The target was the PRC-barrel domain protein from Nocardia alba.

Target sequence: MVPGRIQIRNRSRSDFEFDSRSLAFTTTTLSAGTVIPMKPPAIGYLRRDISGVAQSWDETQIRSLAERLGYRFTKTVVFSDRTADPIGRLLDVVITTEAAAIVTPSLTHLGTDLPHRIVAACDIITVTPEFTHTRTLPAMPA

Starting minibinder sequence: DPVIRRVDKKLDNYIRYYRELRREDEEEARRYRRPLIDLMRSYLDYYKRKGARSYERFKRELEELEREEAED

Backbone model:
């Protein structure tokens, strides 16, 4: 039961600067306002030079995982080994899409280490192994 | 820029929350500070590339957080 309040289930902050297409609606419902819960957005990410011939499979797997975990999958970002500043460019996409998660075939696509700059802002979810690296700064309650 | 306006509000809310936490629960504030620094560094790179007017204000906020981190 969620308290006199209605609905949606989990969550916790407020703020409804929505327009009807806004992604910033995952609320959790401490607030008295009625908000239609929206699935949090996720983007996919891969490097095509790492996926190689498996790129179509990797794209399918990251979308499938995101959807199974309850995200709204918006798009896949594809870089190569020639992409300049790949972490900065990926972060720009996270910021502009308000992604709650990045889904990637494995951490190898993001480099040798978990990128702290990105995991501060959103979850990083891998397919192999299937695992969620939870964002380090919790979503702000309203 | 609507993206910048959203991020300004988000950063202001995080910083305000941290300042409240620091007054009320210093140990929890210390645990929150490092991730907040990381987030701000990430967003300030975006701000700089976009020429956001609020860049300098949040840069000063970040420098204050970094100073607090070093003193602990």
């Amino acid at each position: 039961m969620v308290p006199g309040r209605i609905q949606i289930r989990n969550r916790s902050r407020s703020d409804f600067e929505f327009d009807s297409r806004s992604l910033a609606f995952t609320t959790t419902t401490l607030s008295a306002g009625t908000v239609i819960p929206m699935k949090p957005p996720a983007i996919g990410y891969l490097r095509r030079d790492i996926s190689g011939v498996a790129q179509s499979w990797d794209e399918t797997q990251i979308r499938s995982l995101a959807e199974r975990l309850g995200y709204r999958f918006t798009k896949t970002v594809v870089f190569s080994d020639r992409t300049a500043d790949p972490i900065g460019r990926l972060l720009d996409v996270v910021i502009t899409t308000e992604a709650a998660a990045i889904v990637t075939p494995s951490l190898t696509h993001l480099g040798t280490d978990l990128p702290h700059r990105i995991v501060a802002a959103c979850d990083i979810i891998t397919v192999t192994p299937e695992f969620t690296h939870t964002r380090t700064l919790p979503a702000m309650p309203a | 820029d609507p993206v910048i306006r959203r991020v300004d509000k988000k950063l202001d809310n995080y910083i305000r929350y941290y300042r409240e936490l620091r007054r009320e629960d210093e140990e929890e504030a210390r645990r929150y500070r490092r991730p907040l620094i990381d987030l701000m560094r990430s967003y300030l790179d975006y701000y700089k590339r976009k020429g956001a007017r609020s860049y300098e204000r949040f840069k000063r906020e970040l420098e204050e957080l970094e100073r607090e981190e070093a003193e602990d």

All structures and outcomes described here are predictions from a structural model, plausible but never checked by measurement.

The first mutant carried two swaps in the binder's second helix, L to R at position 36 and Y to E at position 43. Predicted affinity for the target fell sharply relative to the parent, the best design so far, which at this point was the starting sequence. In the parent, L36 had rested against target L137 and Y43 against target I95. The mutant could not be placed on the target with confidence. Both swaps put a charge opposite a hydrocarbon side chain, which probably made burial costly, but their effects could not be separated. The parent was kept.

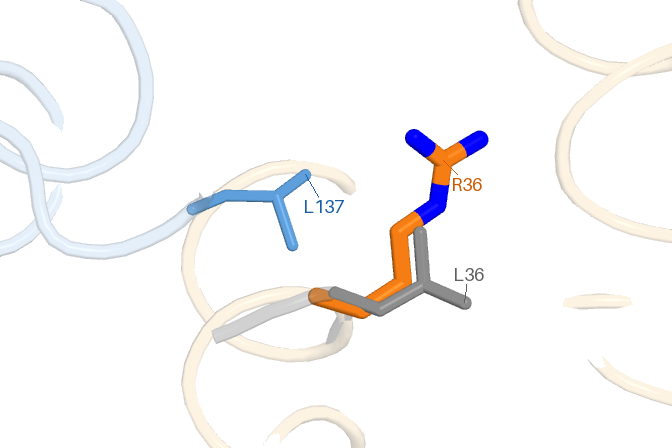
L to R at position 36 near target L137, with the mutant laid onto the parent's pose and the old side chain in gray, the new one in orange and target residues in blue. Dashes in these pictures mark polar contacts in a single prediction; the text counts only contacts that most of the models share.

The binder bearing L to Q at position 36, L to F at position 39 and Y to I at position 46 was predicted to underperform the parent by a wide margin. Besides the contact of binder L36 with target L137, the parent had L39 nestled against target A120, A121 and L137, and Y46 lying across target D92, I95 and T96. No reliable pose emerged for the mutant. Added polarity at 36, extra bulk at 39 or the loss of a broad ring at 46 could each have spoiled the fit, and none of the swaps was retained.

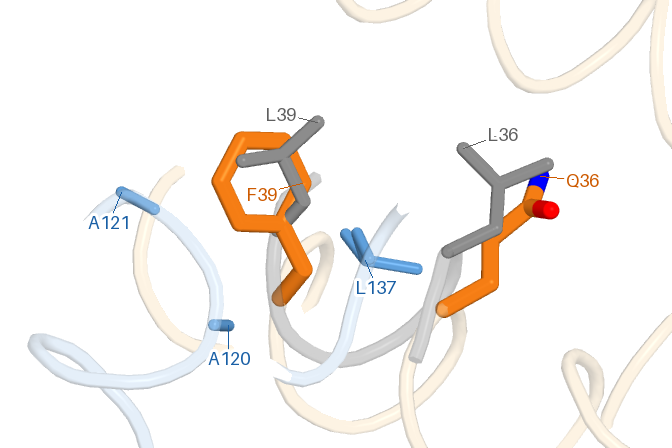
L to F at position 39 and L to Q at position 36, with target A120, A121 and L137.

Next came P to N at position 35, and predicted affinity worsened. The binder's proline, in the second helix, had touched both T136 and L137 in a target loop. Asparagine stayed against T136 and formed a hydrogen bond to its backbone, but lost L137. The new bond apparently did not repay the lost nonpolar contact, perhaps because an amide must give up its bonds to water to make one. Proline remained.

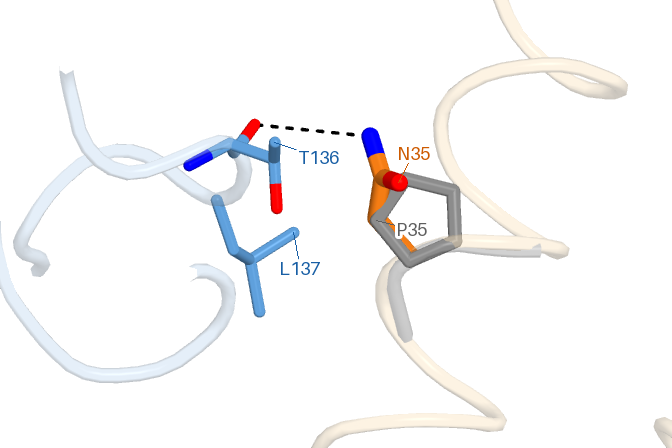
P to N at position 35, with target T136 and L137 and the parent laid onto the mutant's pose.

Following L to S at position 36, computed affinity decreased. The small, polar serine only grazed target L137, which the leucine had packed against. Elsewhere, binder D38 gained a contact with target H116, but the likely cost of uncovering L137 was greater. The swap was dropped.

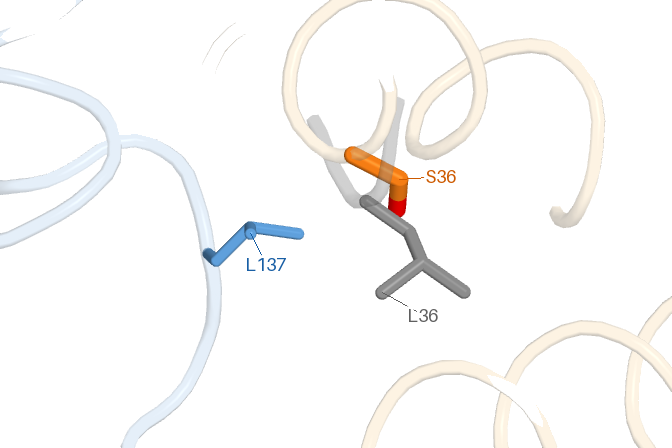
L to S at position 36, with target L137.

A mutant combining R to A at position 6, Y to D at position 14 and D to N at position 38 performed far below the parent in the prediction. In the parent's first helix, R6 had formed a salt bridge with target E98. Binder Y14 had packed against target L137 and M140 while hydrogen bonding to R135 and to the backbone of P138 and M140. Binder D38, in the second helix, had only brushed target A120. The mutant's placement was uncertain. Losing the salt bridge or the well-connected tyrosine seemed a likelier cause than the mild change at 38, though this was not tested separately. The parent stood.

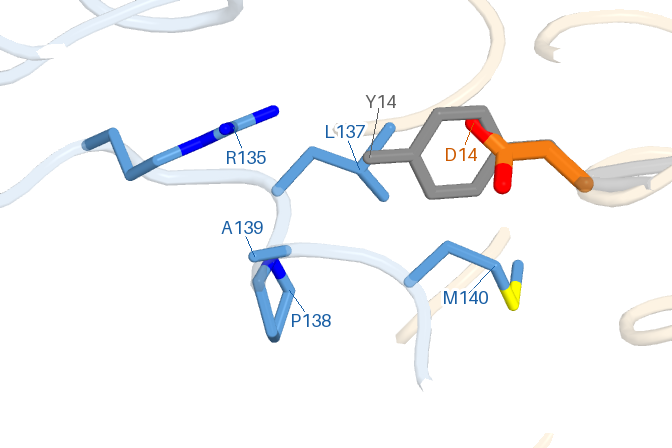
Y to D at position 14, with target R135, L137, P138, A139 and M140 and the mutant laid onto the parent's pose.

The next swaps were Y to N at position 17, Y to R at position 43 and R to L at position 49, and modelled affinity worsened greatly. Binder Y17 had covered target M140, Y43 had covered target I95, and R49 had paired with target D92. Again there was no trustworthy pose. The swaps put polar groups where the target offered nonpolar ones, and a nonpolar group where it offered a charge, so any of them might have contributed. All were discarded.

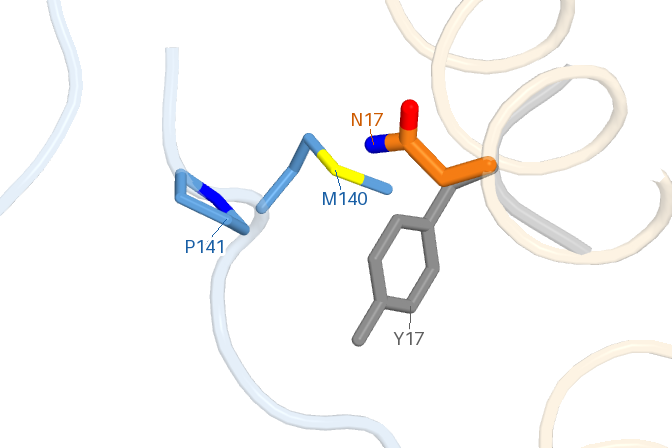
Y to N at position 17, with target M140 and P141 and the mutant laid onto the parent's pose.

With P to L at position 35, affinity was predicted to decrease. Leucine reached target T136 and L137 just as proline had, but binder L36 lost its contact with L137 and binder S42 lost its contact with target L91. The larger side chain may have shifted the second helix, keeping its own contacts at its neighbors' expense. The parent was unchanged.

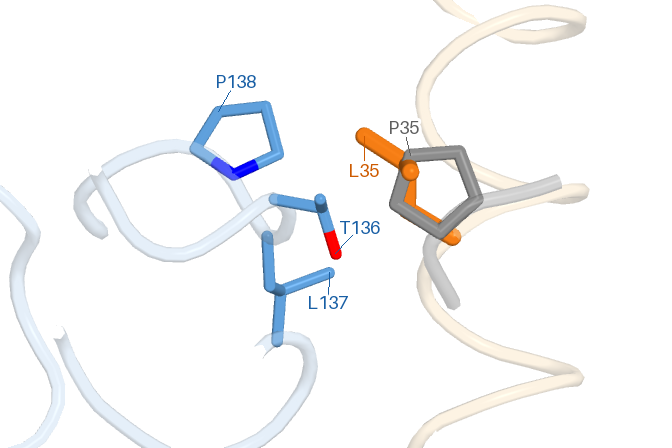
P to L at position 35, with target T136, L137 and P138.

The binder bearing L to V at position 36 was expected to underperform the parent. Valine still packed against target L137, so the contacts gave no clear explanation. Like serine, however, valine is shorter than leucine and less favorable in a helix, and either property could have mattered. Leucine stayed.

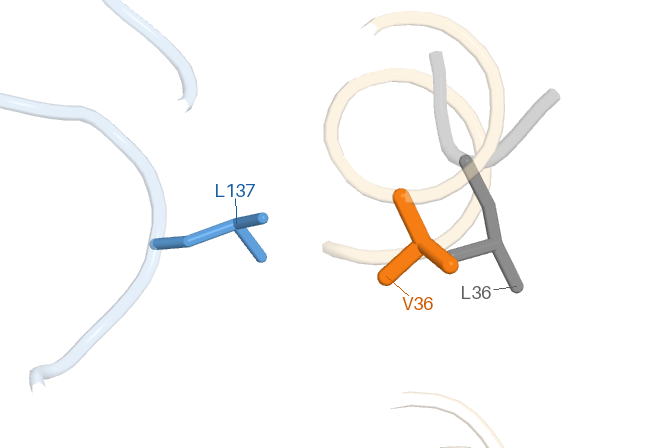
L to V at position 36, with target L137.

Another mutant had P to A at position 35, and its computed affinity worsened. Alanine kept the contacts with target T136 and L137, leaving no obvious loss to blame. Proline's rigid ring may have given this part of the binder a shape that the replacements did not reproduce. The swap was not kept.

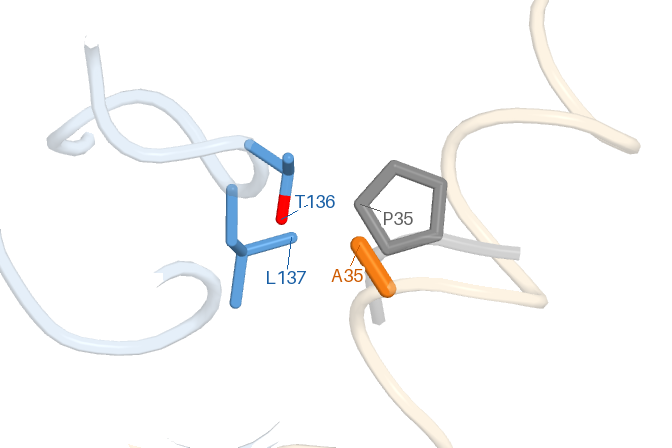
P to A at position 35, with target T136 and L137.

Predicted affinity following Y to V at position 32 increased over that of the parent. The tyrosine, in the binder's second helix, had leaned on target L137, whereas valine hardly reached it. New contacts appeared along the binder's first helix: R6 and K9 met target A142, and N13 hydrogen bonded to the backbone of target P141. Removing the bulky ring plausibly let the target's C-terminal tail settle along that helix, so that a local loss bought a broader interface. This mutant became the parent.

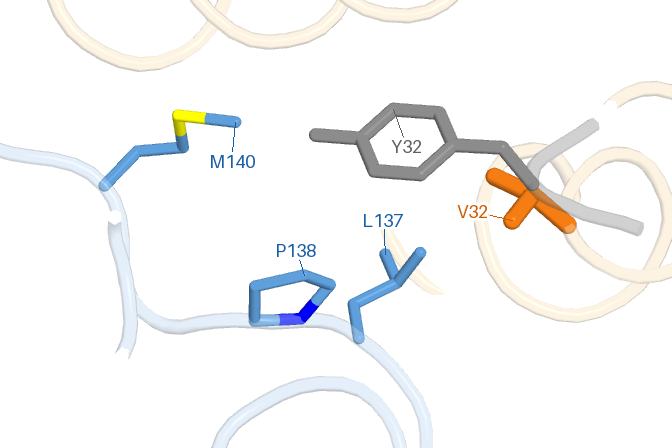
Y to V at position 32, with target L137, P138 and M140.

The binder bearing P to Y at position 35 was predicted to underperform this new parent. Tyrosine met the same target residues as proline, T136 and L137, and its ring and hydroxyl found no further steady partner. The contacts did not account for the decline, and the swap was set aside.

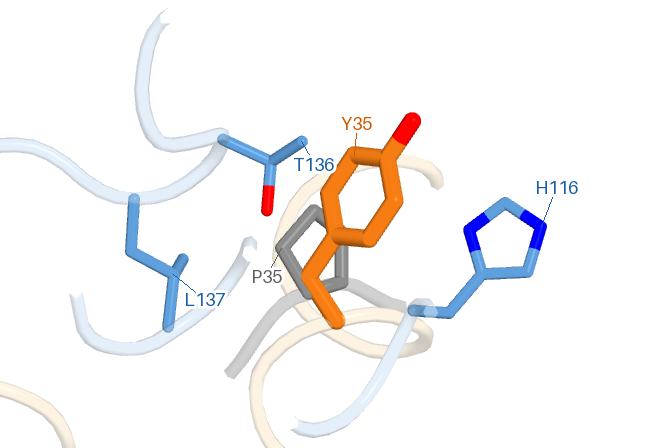
P to Y at position 35, with target H116, T136 and L137.

P to F at position 35 followed, and modelled affinity worsened. Phenylalanine also kept target T136 and L137, while binder S42 lost target L91, as it had with leucine at 35. Small, large, polar and aromatic replacements had all fallen short as single swaps, which suggested that proline's shape suited these parents better than any particular added contact did. Proline was retained.

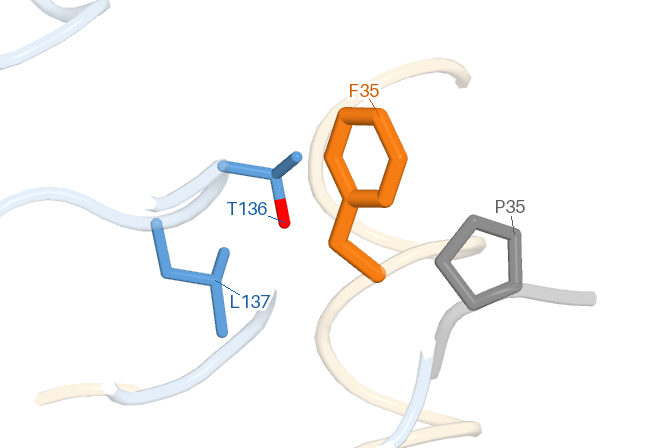
P to F at position 35, with target T136 and L137.

Following K to R at position 9 and Y to F at position 46, computed affinity increased. Arginine touched target A142 as lysine had, and phenylalanine preserved the packing against target D92, I95 and T96, so the tyrosine hydroxyl appeared dispensable. The gains lay elsewhere, with binder R6 hydrogen bonding to the backbone of target T96 and binder R49 to that of target G88. These conservative swaps may have allowed a closer fit against the target helix, although neither could be credited alone. Both were carried into the new parent.

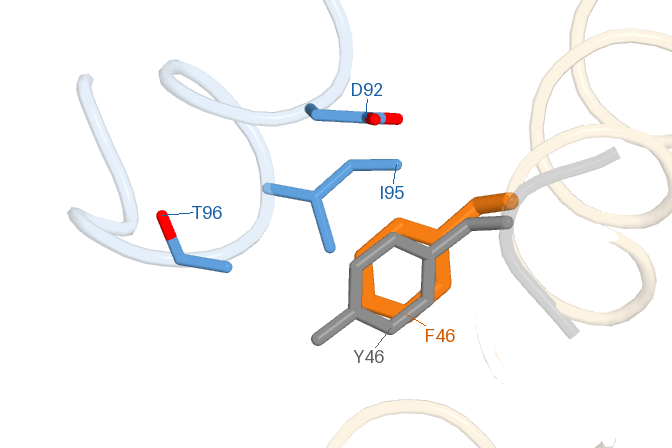
Y to F at position 46, with target D92, I95 and T96.

The binder bearing R to M at position 6, Y to W at position 14 and L to K at position 39 fell far short of the parent in the prediction. Methionine still touched target E98, but gave up the salt bridge, the contact with target A142 and the hydrogen bonds to the backbone of target I95 and T96. Tryptophan packed against target L137 and M140 without the tyrosine's hydrogen bonds to R135 and the P138 backbone. Lysine kept target L137 but left A120 and A121. Binder R9 and N13 also lost hold of the target's tail. New contacts from binder V3 to target T96 and from binder Y17 to target P141 evidently did not compensate. Side chains of roughly similar size seemed unable to stand in for the original chemistry, and the parent was kept.

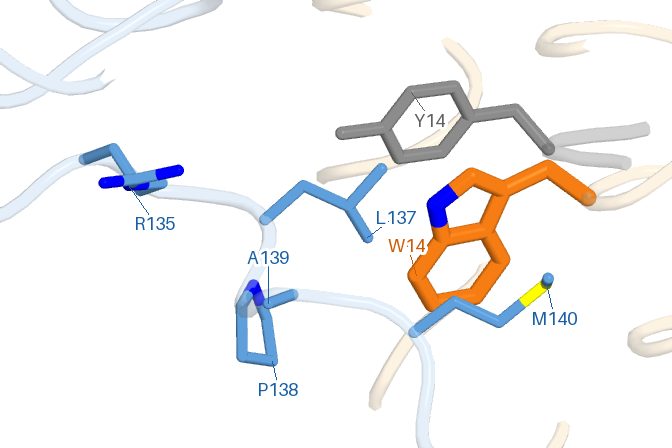
Y to W at position 14, with target R135, L137, P138, A139 and M140.

Then came E to I at position 24, P to Y at position 35 and S to G at position 42, and predicted affinity improved greatly. Position 24, in the binder's first helix, made no lasting contact with the target before or after. Tyrosine at 35 packed against target T136 and L137 as proline had, while binder L36 lost L137. Glycine at 42 only skimmed target L91 and R117, where serine had packed against L91. These contacts did not explain the gain. Since tyrosine at 35 had been unfavorable alone in an earlier parent, its surroundings probably mattered. Glycine may have let the second helix sit closer, or isoleucine may have altered the binder's own packing, but neither was tested alone. All three swaps passed into the new parent.

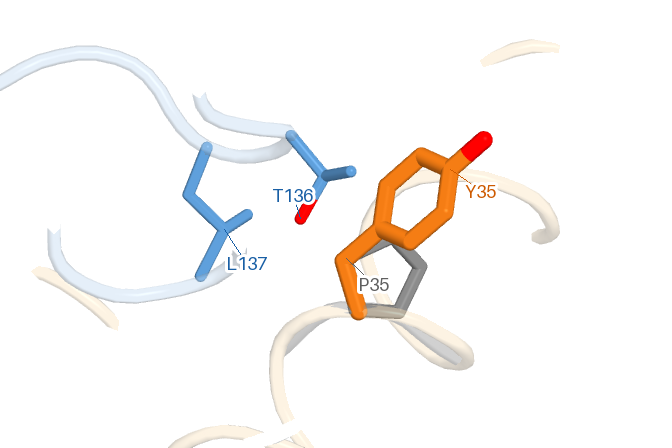
P to Y at position 35, with target T136 and L137.

Modelled affinity following R to K at position 9, Y to E at position 14 and R to L at position 49 decreased steeply. In the parent, R9 had touched target A142, Y14 had gripped the target loop between R135 and M140, and R49 had formed salt bridges with target D85 and D92 and a hydrogen bond to the G88 backbone. No dependable pose was found for the mutant. Lysine at 9 had been tolerated earlier, so suspicion fell on the other swaps: glutamate offered no ring to cover target L137 and M140, and leucine could not pair with the aspartates. The parent remained.

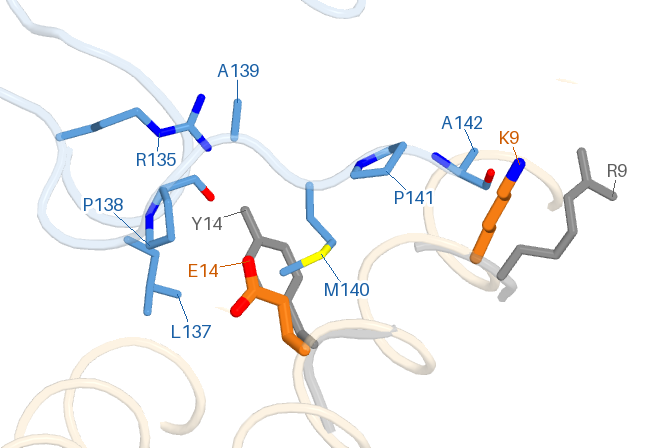
Y to E at position 14 and R to K at position 9, with target R135 and L137 through A142 and the mutant laid onto the parent's pose.

The binder bearing R to L at position 9, Y to F at position 17 and R to Y at position 49 was predicted to underperform the parent badly. Leucine preserved the contact with target A142, and phenylalanine kept target M140 but lost P138. Tyrosine at 49 found no stable partner, so the links to target D85, D92 and G88 disappeared, and binder F46 also lost target T96. Binder Y14 gained packing against target P138 and binder Y47 against target D92, apparently to little benefit. The missing charge at 49 was the most plausible cause, though it was not isolated. The swaps were discarded.

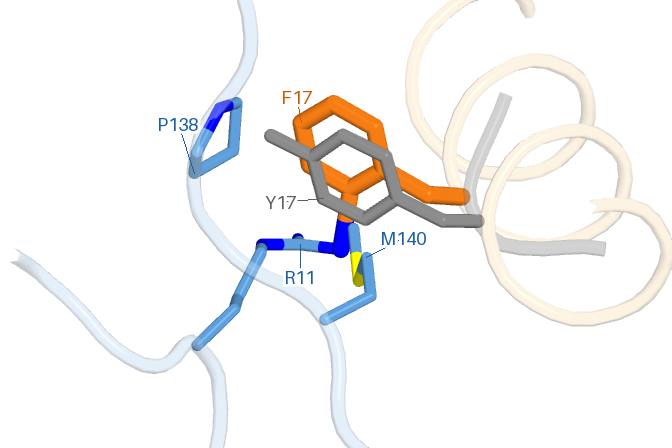
Y to F at position 17, with target R11, P138 and M140.

The best design overall was therefore the parent carrying K to R at position 9, E to I at position 24, Y to V at position 32, P to Y at position 35, S to G at position 42 and Y to F at position 46. It was predicted to bind far better than the starting design, and its interface was modelled with confidence.

Final sequence: DPVIRRVDRKLDNYIRYYRELRRIDEEEARRVRRYLIDLMRGYLDFYKRKGARSYERFKRELEELEREEAED

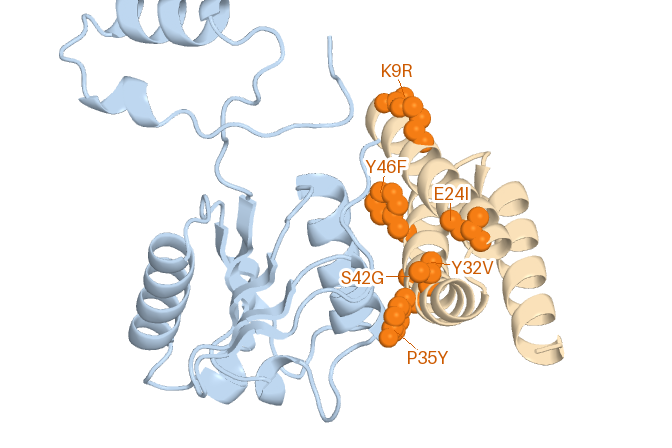
The whole final complex, with the target in pale blue, the binder in pale orange and the side chains that differ from the start as orange spheres.

Taken together, the predictions favored a binder that held the target's C-terminal loop while covering the neighboring helices. On the loop, binder Y14 supplied both a ring for target L137 and M140 and hydrogen bonds to R135 and the P138 backbone. Binder Y17 covered target P138 and M140, and binder N13 and R9 met target P141 and A142, contacts that arose once position 32 held a smaller side chain. Against the helices, the favored side chains were nonpolar or aromatic: binder L39 on target A120 and A121, Y43 on target I95, and F46 on target D92, I95 and T96. Complementary charges flanked this packing, with binder R6 paired to target E98, R49 to target D85 and D92, and D45 to target R117.

The predictions argued against shortening the binder's L36 and against replacing its P35 in isolation, with tyrosine at 35 favored only in the company of I24 and G42. They also disfavored putting charges at binder positions 36, 39 and 43, giving up the tyrosines at 14 and 17, and removing the arginines at 6 and 49, although that evidence came entirely from mutants with several swaps.